Q: The target is a bacterial PDZ domain-containing protein, with this sequence: MAIAVDKLSAKPEFTKIVAQSNEGKSMGSVKVYVGTIPDYSYSGSGMKISGVKEGGPAEKGGLKAEDIIIKFGENEVKDIYGYMYAMSGYKPGDEVVVIVLRNNEEVPLNITLGSR

The starting nanobody, numbered sequentially along its chain, is: QVQLQESGGGLVQAGGSLRLSCTTSGLTFGLMSLSWFRQAPGEEREFVGAIEMIEDYTDYADSVKGRFTISRDNAKNTFYLQMNSLKTEDTAVYYCAANVRPRNPRTGDADYWGQGTQVTVSS

Backbone model:
């Protein structure tokens, strides 16, 4: 039995990211691994995480549960789509400064990106 | 029109293995996650595992962790559920489900669902 979803109108941001720019970054793949676990219940600006994968770049770089990612390198992060877009501009081994809100303060973290 | 088609179900002896496929079509928006759920007769549908596109990250229910593996073949628009060391309690109809927006893949409210494929594990 197929169950149809009857409402997709709330996806203009997803459609924009999926359509992707014709620039080189839009070649369709994110190659880096950070190891964040998104908090899908969060609806504010940024990408809130519920945790990090053990042993991954996020953990080693000091990301923690409840952090809200607001900047990834040179890119502002306003939602999960912005986070995915930002990652697409990097390659494994790059070091990136990630800015999170933690206890309502901006905290810069150095993250060495892994491979997918 | 988004369509998800499961295949690969059947009868298998306990301790055996089976690989399910989920072929996707019509995903004009792109895919955020692909999940597997299962439902035994008289029971609620339960989460089996998922692959999430944000980190190419897989997650599994505790009851199948270490025995089941999700993988994908992008050239064929197909996702697989490799099921090893099968037990009689794995008997169920297995469904694939897709999210095209950010959503917890463990919840049973995915954007699109397949029709299911029967897996029967005999002792």
């Amino acid at each position: 039995m197929a169950i149809a979803v009857d409402k997709l109108s709330a996806k203009p941001e997803f459609t924009k990211i999926v359509a992707q720019s014709n620039e080189g970054k839009s070649m369709g793949s994110v190659k880096v691994y950070v190891g964040t676990i998104p908090d899908y219940s969060y609806s504010g600006s940024g990408m809130k995480i519920s945790g990090v994968k053990e042993g991954g770049p996020a953990e080693k770089g000091g990301l923690k549960a409840e952090d809200i990612i607001i900047k990834f390198g040179e890119n502002e992060v306003k939602d999960i789509y912005g986070y995915m877009y930002a990652m697409s501009g990097y390659k494994p081994g790059d070091e990136v400064v990630v800015i999170v809100l933690r206890n309502n303060e901006e905290v810069p973290l150095n993250i060495t990106l892994g491979s997918r | 029109q988004v369509q998800l088609q499961e295949s690969g179900g059947g009868l298998v002896q306990a301790g055996g293995s089976l690989r399910l496929s989920c072929t996707t079509s019509g995903l004009t928006f792109g895919l955020m996650s692909l999940s597997w759920f299962r439902q035994a007769p008289g029971e609620e549908r339960e989460f089996v595992g998922a692959i999430e596109m944000i980190e190419d990250y897989t997650d599994y229910a505790d009851s199948v962790k270490g025995r089941f593996t999700i993988s994908r073949d992008n050239a064929k628009n197909t996702f697989y559920l490799q099921m090893n060391s099968l037990k009689t309690e794995d008997t169920a109809v297995y469904y694939c489900a897709a999210n095209v927006r950010p959503r917890n893949p463990r919840t049973g409210d995915a954007d699109y669902w397949g029709q299911g494929t029967q897996v029967t594990v005999s002792s």

A: All structures and binding outcomes here are computational predictions, and none comes from an assay.

Q: What does the first step do, with leucine in place of the binder's Met53 in CDR2?

A: Met53 hydrogen-bonds through its backbone to the target's Arg116. The edit is predicted to leave binding about the same, so it is not kept. Leucine retains that bond and meets the target's Met27, but the binder shifts and its Asn104 and Pro105 leave the target's Tyr40. Gains and losses may cancel.

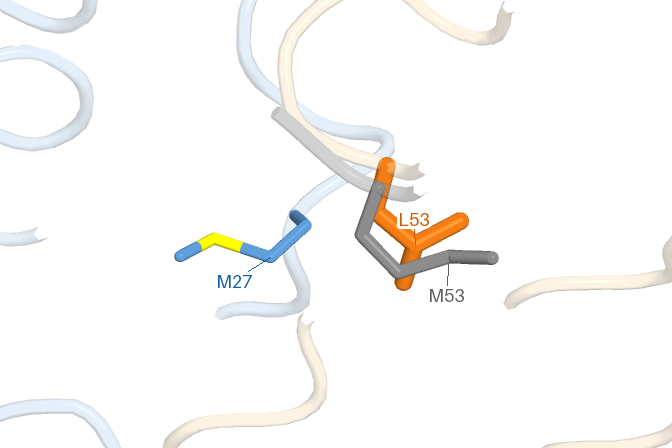
Leucine in place of Met53 near the target's Met27, with the old side chain gray, the new one orange and the target blue. In every panel, a dashed line is a polar contact in that particular model; the text follows the consensus of the predictions, so the two can differ.

Q: And valine in place of Pro102, in CDR3?

A: The proline rests against the target's Tyr40, Ile80 and Tyr81. Valine is predicted to weaken binding and is dropped. It touches the same three residues, so the contacts don't explain the loss; proline's rigid ring may help hold the loop in shape.

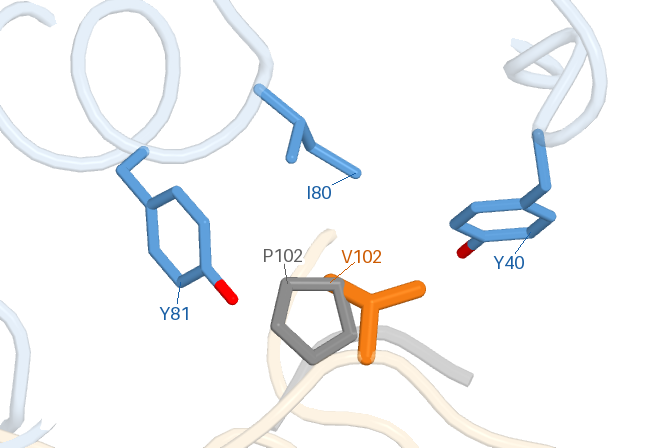
Valine in place of Pro102, with the target's Tyr40, Ile80 and Tyr81.

Q: What about arginine in place of Gly30, in CDR1?

A: The glycine has no lasting contact with the target. Predicted binding hardly changes, and the parent sequence stays. Arginine only grazes the target's Tyr81, while a shift in pose trades some contacts for others.

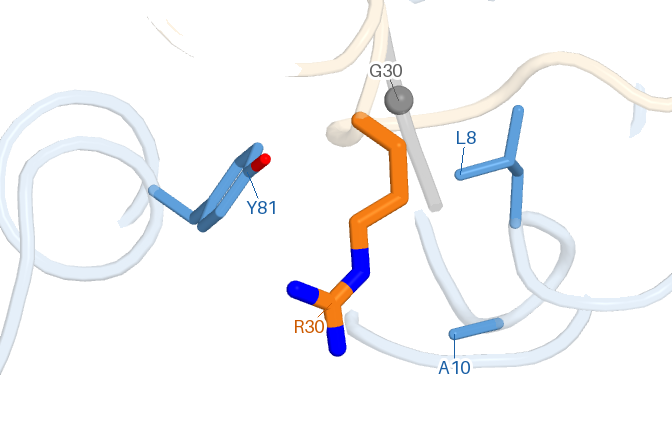
Arginine in place of Gly30, with the target's Leu8, Ala10 and Tyr81 and the old binder laid onto the new pose.

Q: How does isoleucine in place of Val100 fare?

A: This CDR3 valine just brushes the target's Tyr81. No real change in binding is predicted, so valine remains. Isoleucine makes the same faint contact, suggesting that one more carbon finds little to do here.

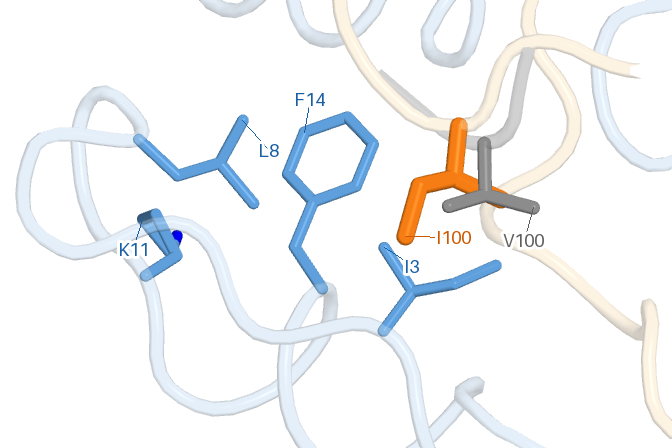
Isoleucine in place of Val100, with the target's Ile3, Leu8, Lys11 and Phe14.

Q: What happens with glycine in place of Met53?

A: Again the starting point is methionine's backbone bond to the target's Arg116. This edit is predicted to weaken binding and is set aside. Glycine loses the bond, and the binder's Ile54 parts from the target's Met47 and its Glu55 from Tyr83. Since leucine was tolerated, glycine's flexibility may be what unsettles CDR2.

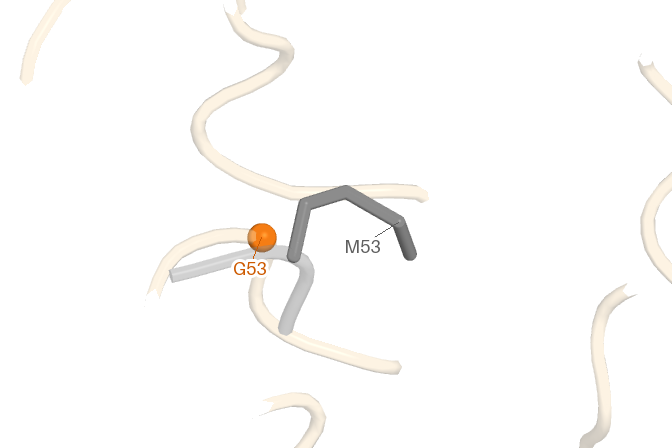
Glycine in place of Met53, with no target residue near enough to draw.

Q: Suppose tryptophan goes in place of both Ile54 and Asn104?

A: Ile54, in CDR2, nestles among the target's Pro38, Met47, Ile80, Tyr83 and Met84, and its backbone bonds to Arg116. Asn104, in CDR3, lies against the target's Tyr40. The pair is predicted to weaken binding greatly and is discarded. No reliable pose emerges. Tryptophan may be too large for the hollow around position 54, though the two edits can't be separated.

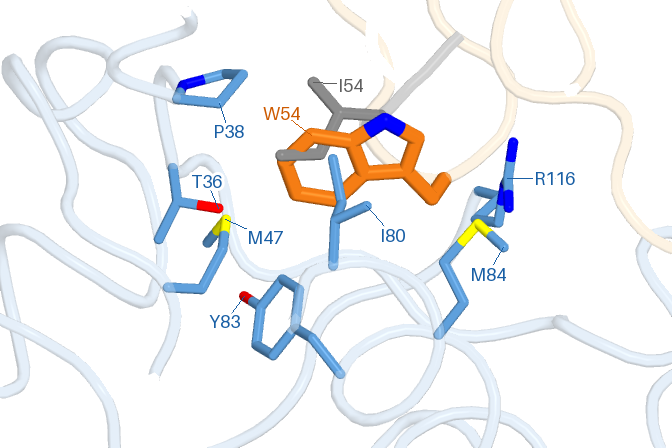
Tryptophan in place of Ile54, with the target's Thr36, Pro38, Met47, Ile80, Tyr83, Met84 and Arg116.

Q: What of tyrosine in place of Glu52, with aspartate in place of Glu55?

A: Both are in CDR2. Glu52 hydrogen-bonds to the target's Tyr40. Glu55 lies along the target's Tyr33, Val34 and Gly35, bonding to the backbone from Val34 to Thr36 and to the side chains of Thr36 and Tyr83. Together the edits are predicted to strengthen binding, and this design becomes the parent sequence.

Tyr52 stacks against the target's Pro38 and Tyr40, while Asp55 keeps all of glutamate's bonds except the one to Tyr83. The binder resettles, its Met32 gaining a backbone bond to Tyr40 and packing against Tyr40 and Ile80, though a few other contacts go. An aromatic ring plausibly suits those two target rings, and a shorter acid still reaches the backbone, but neither edit can take the credit alone.

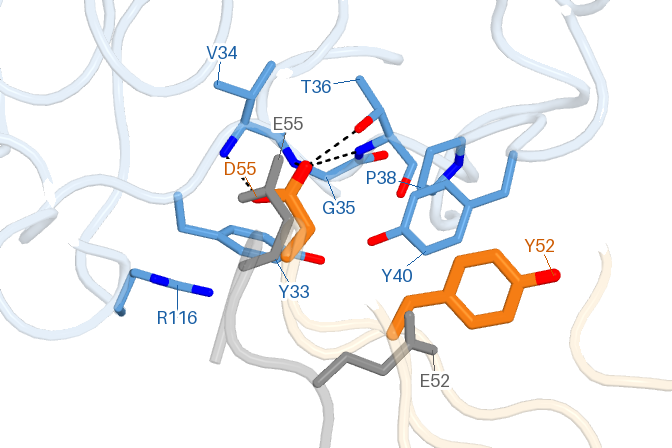
Tyrosine in place of Glu52 and aspartate in place of Glu55, with the target's Tyr33 to Thr36, Pro38, Tyr40 and Arg116.

Q: What does asparagine in place of Ser33 do, in CDR1?

A: The serine lightly touches the target's Tyr40. A large weakening of binding is predicted, and serine stays. Asparagine does hydrogen-bond to Tyr40, but the binder's neighbouring Met32 loses its hold on Tyr40 and on the target's Met84. The new bond seems to cost more than it brings.

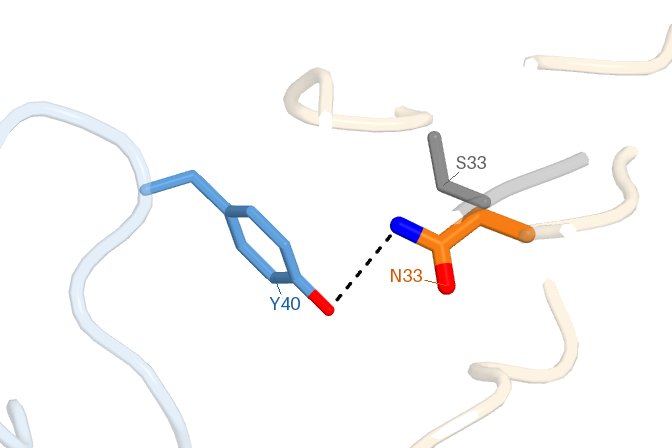
Asparagine in place of Ser33, beside the target's Tyr40.

Q: And threonine in place of Arg103, in CDR3?

A: Arg103 only skims the target's Tyr40. Threonine is predicted to weaken binding, so it is not adopted. It skims Tyr40 too, and although the pose moves, the contacts offer no explanation.

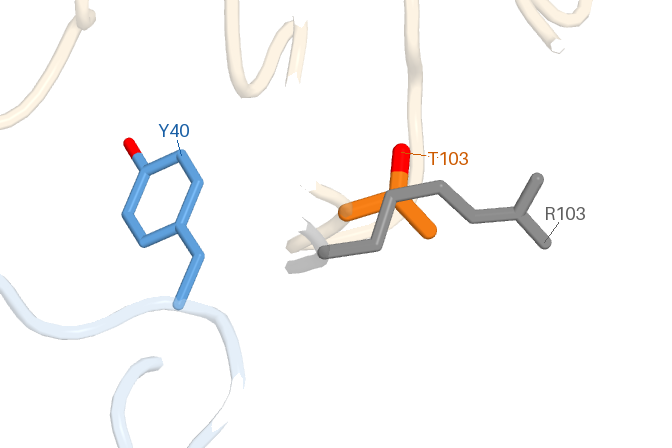
Threonine in place of Arg103, beside the target's Tyr40.

Q: What about both, asparagine in place of Ser33 and threonine in place of Arg103?

A: In the parent sequence, each old residue brushes the target's Tyr40. The combination is predicted to weaken binding sharply and is dropped. Neither new residue keeps a steady contact, and the binder's Met32 again lets go of Tyr40. That echoes asparagine alone, which is probably the main cause.

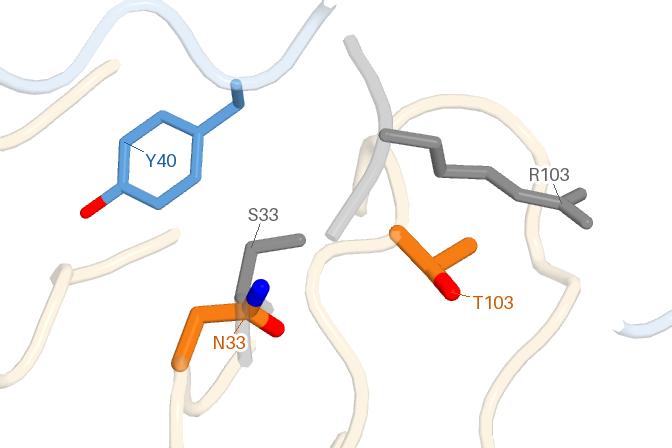
Asparagine in place of Ser33 and threonine in place of Arg103, with the target's Tyr40.

Q: How about aspartate in place of Gly30?

A: The glycine makes no steady target contact. Binding is predicted to stay roughly level, and the edit is not carried forward. Aspartate touches the target's Met27 and Met84 and bonds to the backbone of Gly28. With either charge making little difference, this position appears tolerant.

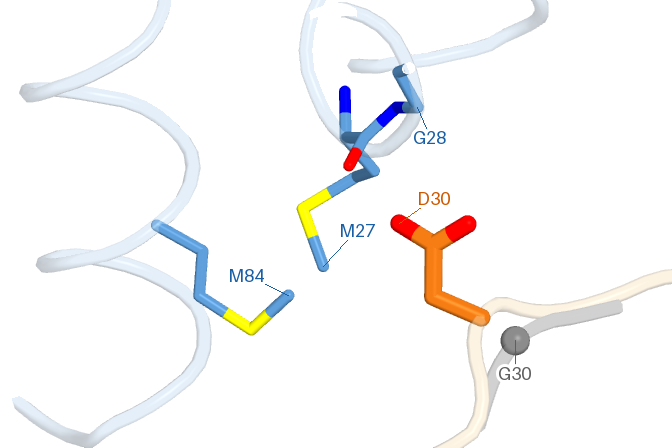
Aspartate in place of Gly30, with the target's Met27, Gly28 and Met84 and the old binder laid onto the new pose.

Q: What follows from tryptophan in place of Asp55?

A: Asp55 lies along the target's Tyr33 to Gly35 and hydrogen-bonds from Val34 to Thr36. Predicted binding weakens drastically, so aspartate is retained. The model finds no convincing pose. A carboxylate can accept several bonds from backbone amides, a role a bulky indole presumably cannot fill.

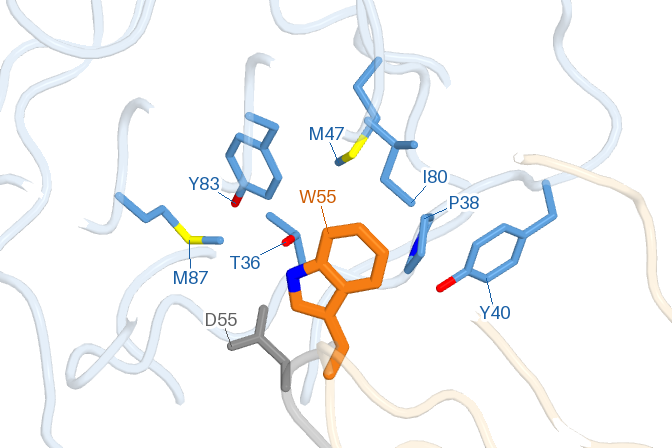
Tryptophan in place of Asp55, with target residues including Thr36, Pro38, Tyr40 and Tyr83.

Q: Take lysine in place of Ile54, with tyrosine in place of Asp111. What then?

A: Ile54 now sits against the target's Pro38, Ile80, Tyr83 and Met84, with a backbone bond to Tyr40. Asp111, in CDR3, grazes the target's Leu8. These edits are predicted to weaken binding severely and are discarded. The binder has no dependable placement. Burying lysine's charge among greasy residues is a likely cause, but tyrosine may contribute.

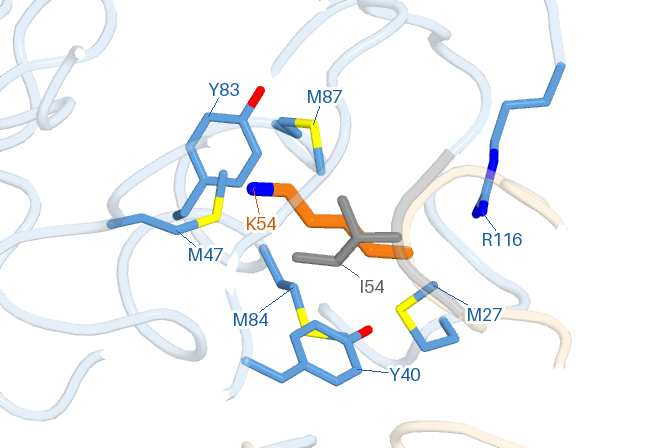
Lysine in place of Ile54, laid onto the parent's pose, with target residues including Tyr40, Met47, Tyr83 and Met84.

Q: And tyrosine in place of Ala110, in CDR3?

A: The alanine has only a glancing contact with the target's Leu8. Tyrosine is predicted to weaken binding greatly, and alanine stays. No trustworthy pose results, which so faint a contact doesn't explain. Perhaps the large ring disturbs the loop's own shape.

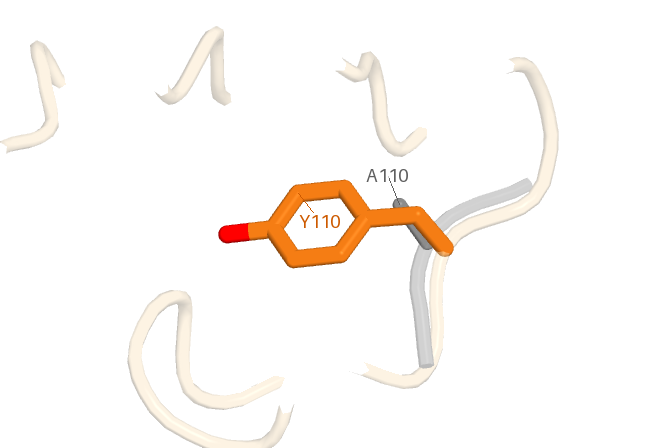
Tyrosine in place of Ala110, laid onto the parent's pose, with no target residue near enough to draw.

Q: What comes of tyrosine in place of Asp56, with proline in place of Tyr57?

A: In CDR2, Asp56 forms a salt bridge with the target's Arg116, and Tyr57 leans on the target's Ile37. The prediction is for much weaker binding, so neither edit is kept. The complex cannot be placed with confidence. Losing the charge pair or constraining the backbone with proline could each be responsible.

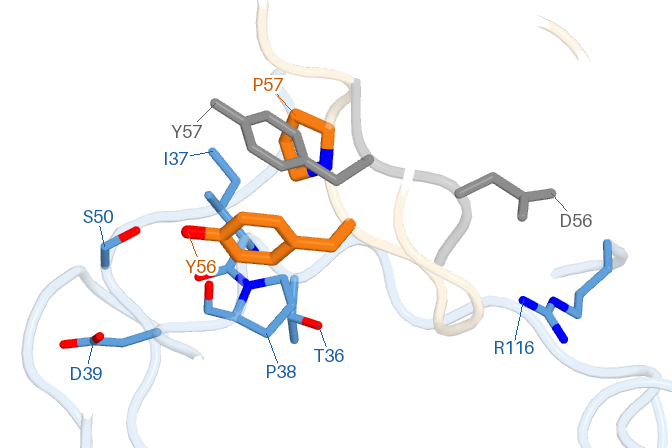
Tyrosine in place of Asp56 and proline in place of Tyr57, laid onto the parent's pose, with target residues including Ile37 and Arg116.

Q: What about glutamine in place of Met53?

A: Methionine's backbone bonds to the target's Arg116. Glutamine is predicted to strengthen binding and joins the parent sequence. It keeps that bond and adds one to the target's Tyr40. Both come from its backbone, so the side chain's role is uncertain. Given that leucine was neutral and glycine unfavorable, a side chain may steady the loop, with a polar one suiting it better.

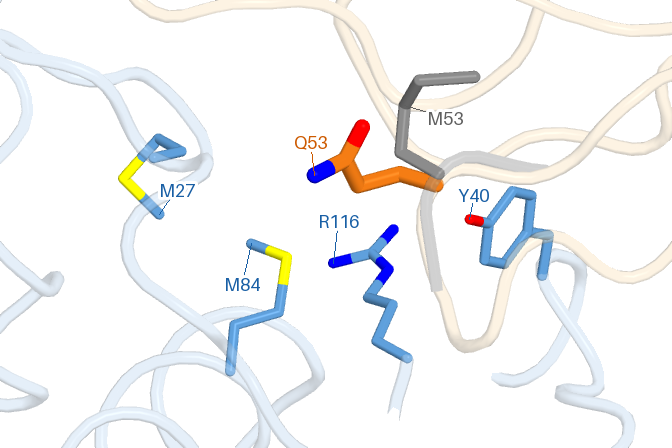
Glutamine in place of Met53, with the target's Met27, Tyr40, Met84 and Arg116.

Q: And arginine in place of Ile54?

A: Ile54 is surrounded by the target's Pro38, Tyr40, Ile80, Tyr83 and Met84, and its backbone bonds to Tyr40. Arginine is predicted to weaken binding severely and is dropped. No credible pose remains. This edit isolates the position, and together with the lysine and tryptophan variants it suggests a snug hydrophobic site that resists charge and bulk.

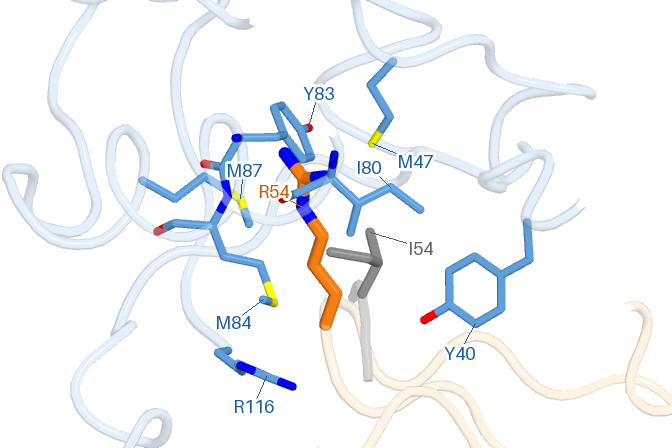
Arginine in place of Ile54, laid onto the parent's pose, with target residues including Tyr40, Ile80, Tyr83 and Met84.

Q: Which design comes out best overall?

A: The one carrying Tyr52, Gln53 and Asp55, which is predicted to bind far more strongly than the start, with a confidently modelled interface: QVQLQESGGGLVQAGGSLRLSCTTSGLTFGLMSLSWFRQAPGEEREFVGAIYQIDDYTDYADSVKGRFTISRDNAKNTFYLQMNSLKTEDTAVYYCAANVRPRNPRTGDADYWGQGTQVTVSS

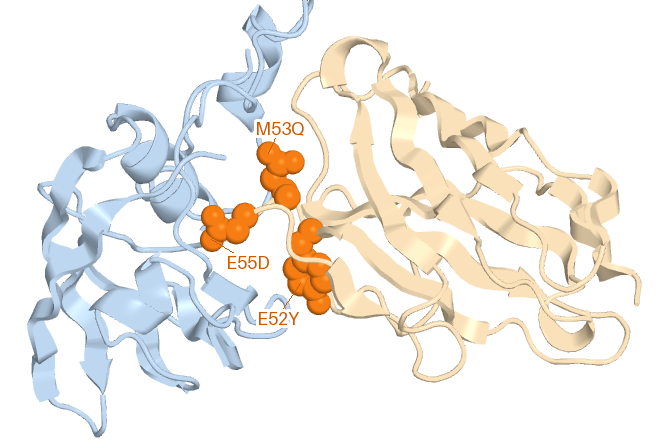
The whole final complex, with the target pale blue, the binder pale orange and the side chains that differ from the start as orange spheres.

Q: What does this target want from a binder?

A: The predictions favor an interface led by CDR2. They favor a compact hydrophobic residue at binder position 54, amid the target's Pro38, Tyr40, Ile80, Tyr83 and Met84, and an acid at 55 to bond with the target's Val34 to Thr36. Tyrosine at 52, favored together with aspartate at 55, covers the target's Pro38 and Tyr40. Glutamine is preferred at 53, while the binder's Asp56 pairs with the target's Arg116 and its Tyr57 rests on Ile37. From the other loops, Met32 and Pro102 close in on the target's Tyr40 and Ile80.

In the binder, the predictions argue against charge or probably bulk at 54, tryptophan at 55, glycine at 53, valine at 102, and replacing Asp56 and Tyr57 together with tyrosine and proline. They also favor keeping Ser33, Arg103 and Ala110, however lightly these touch the target.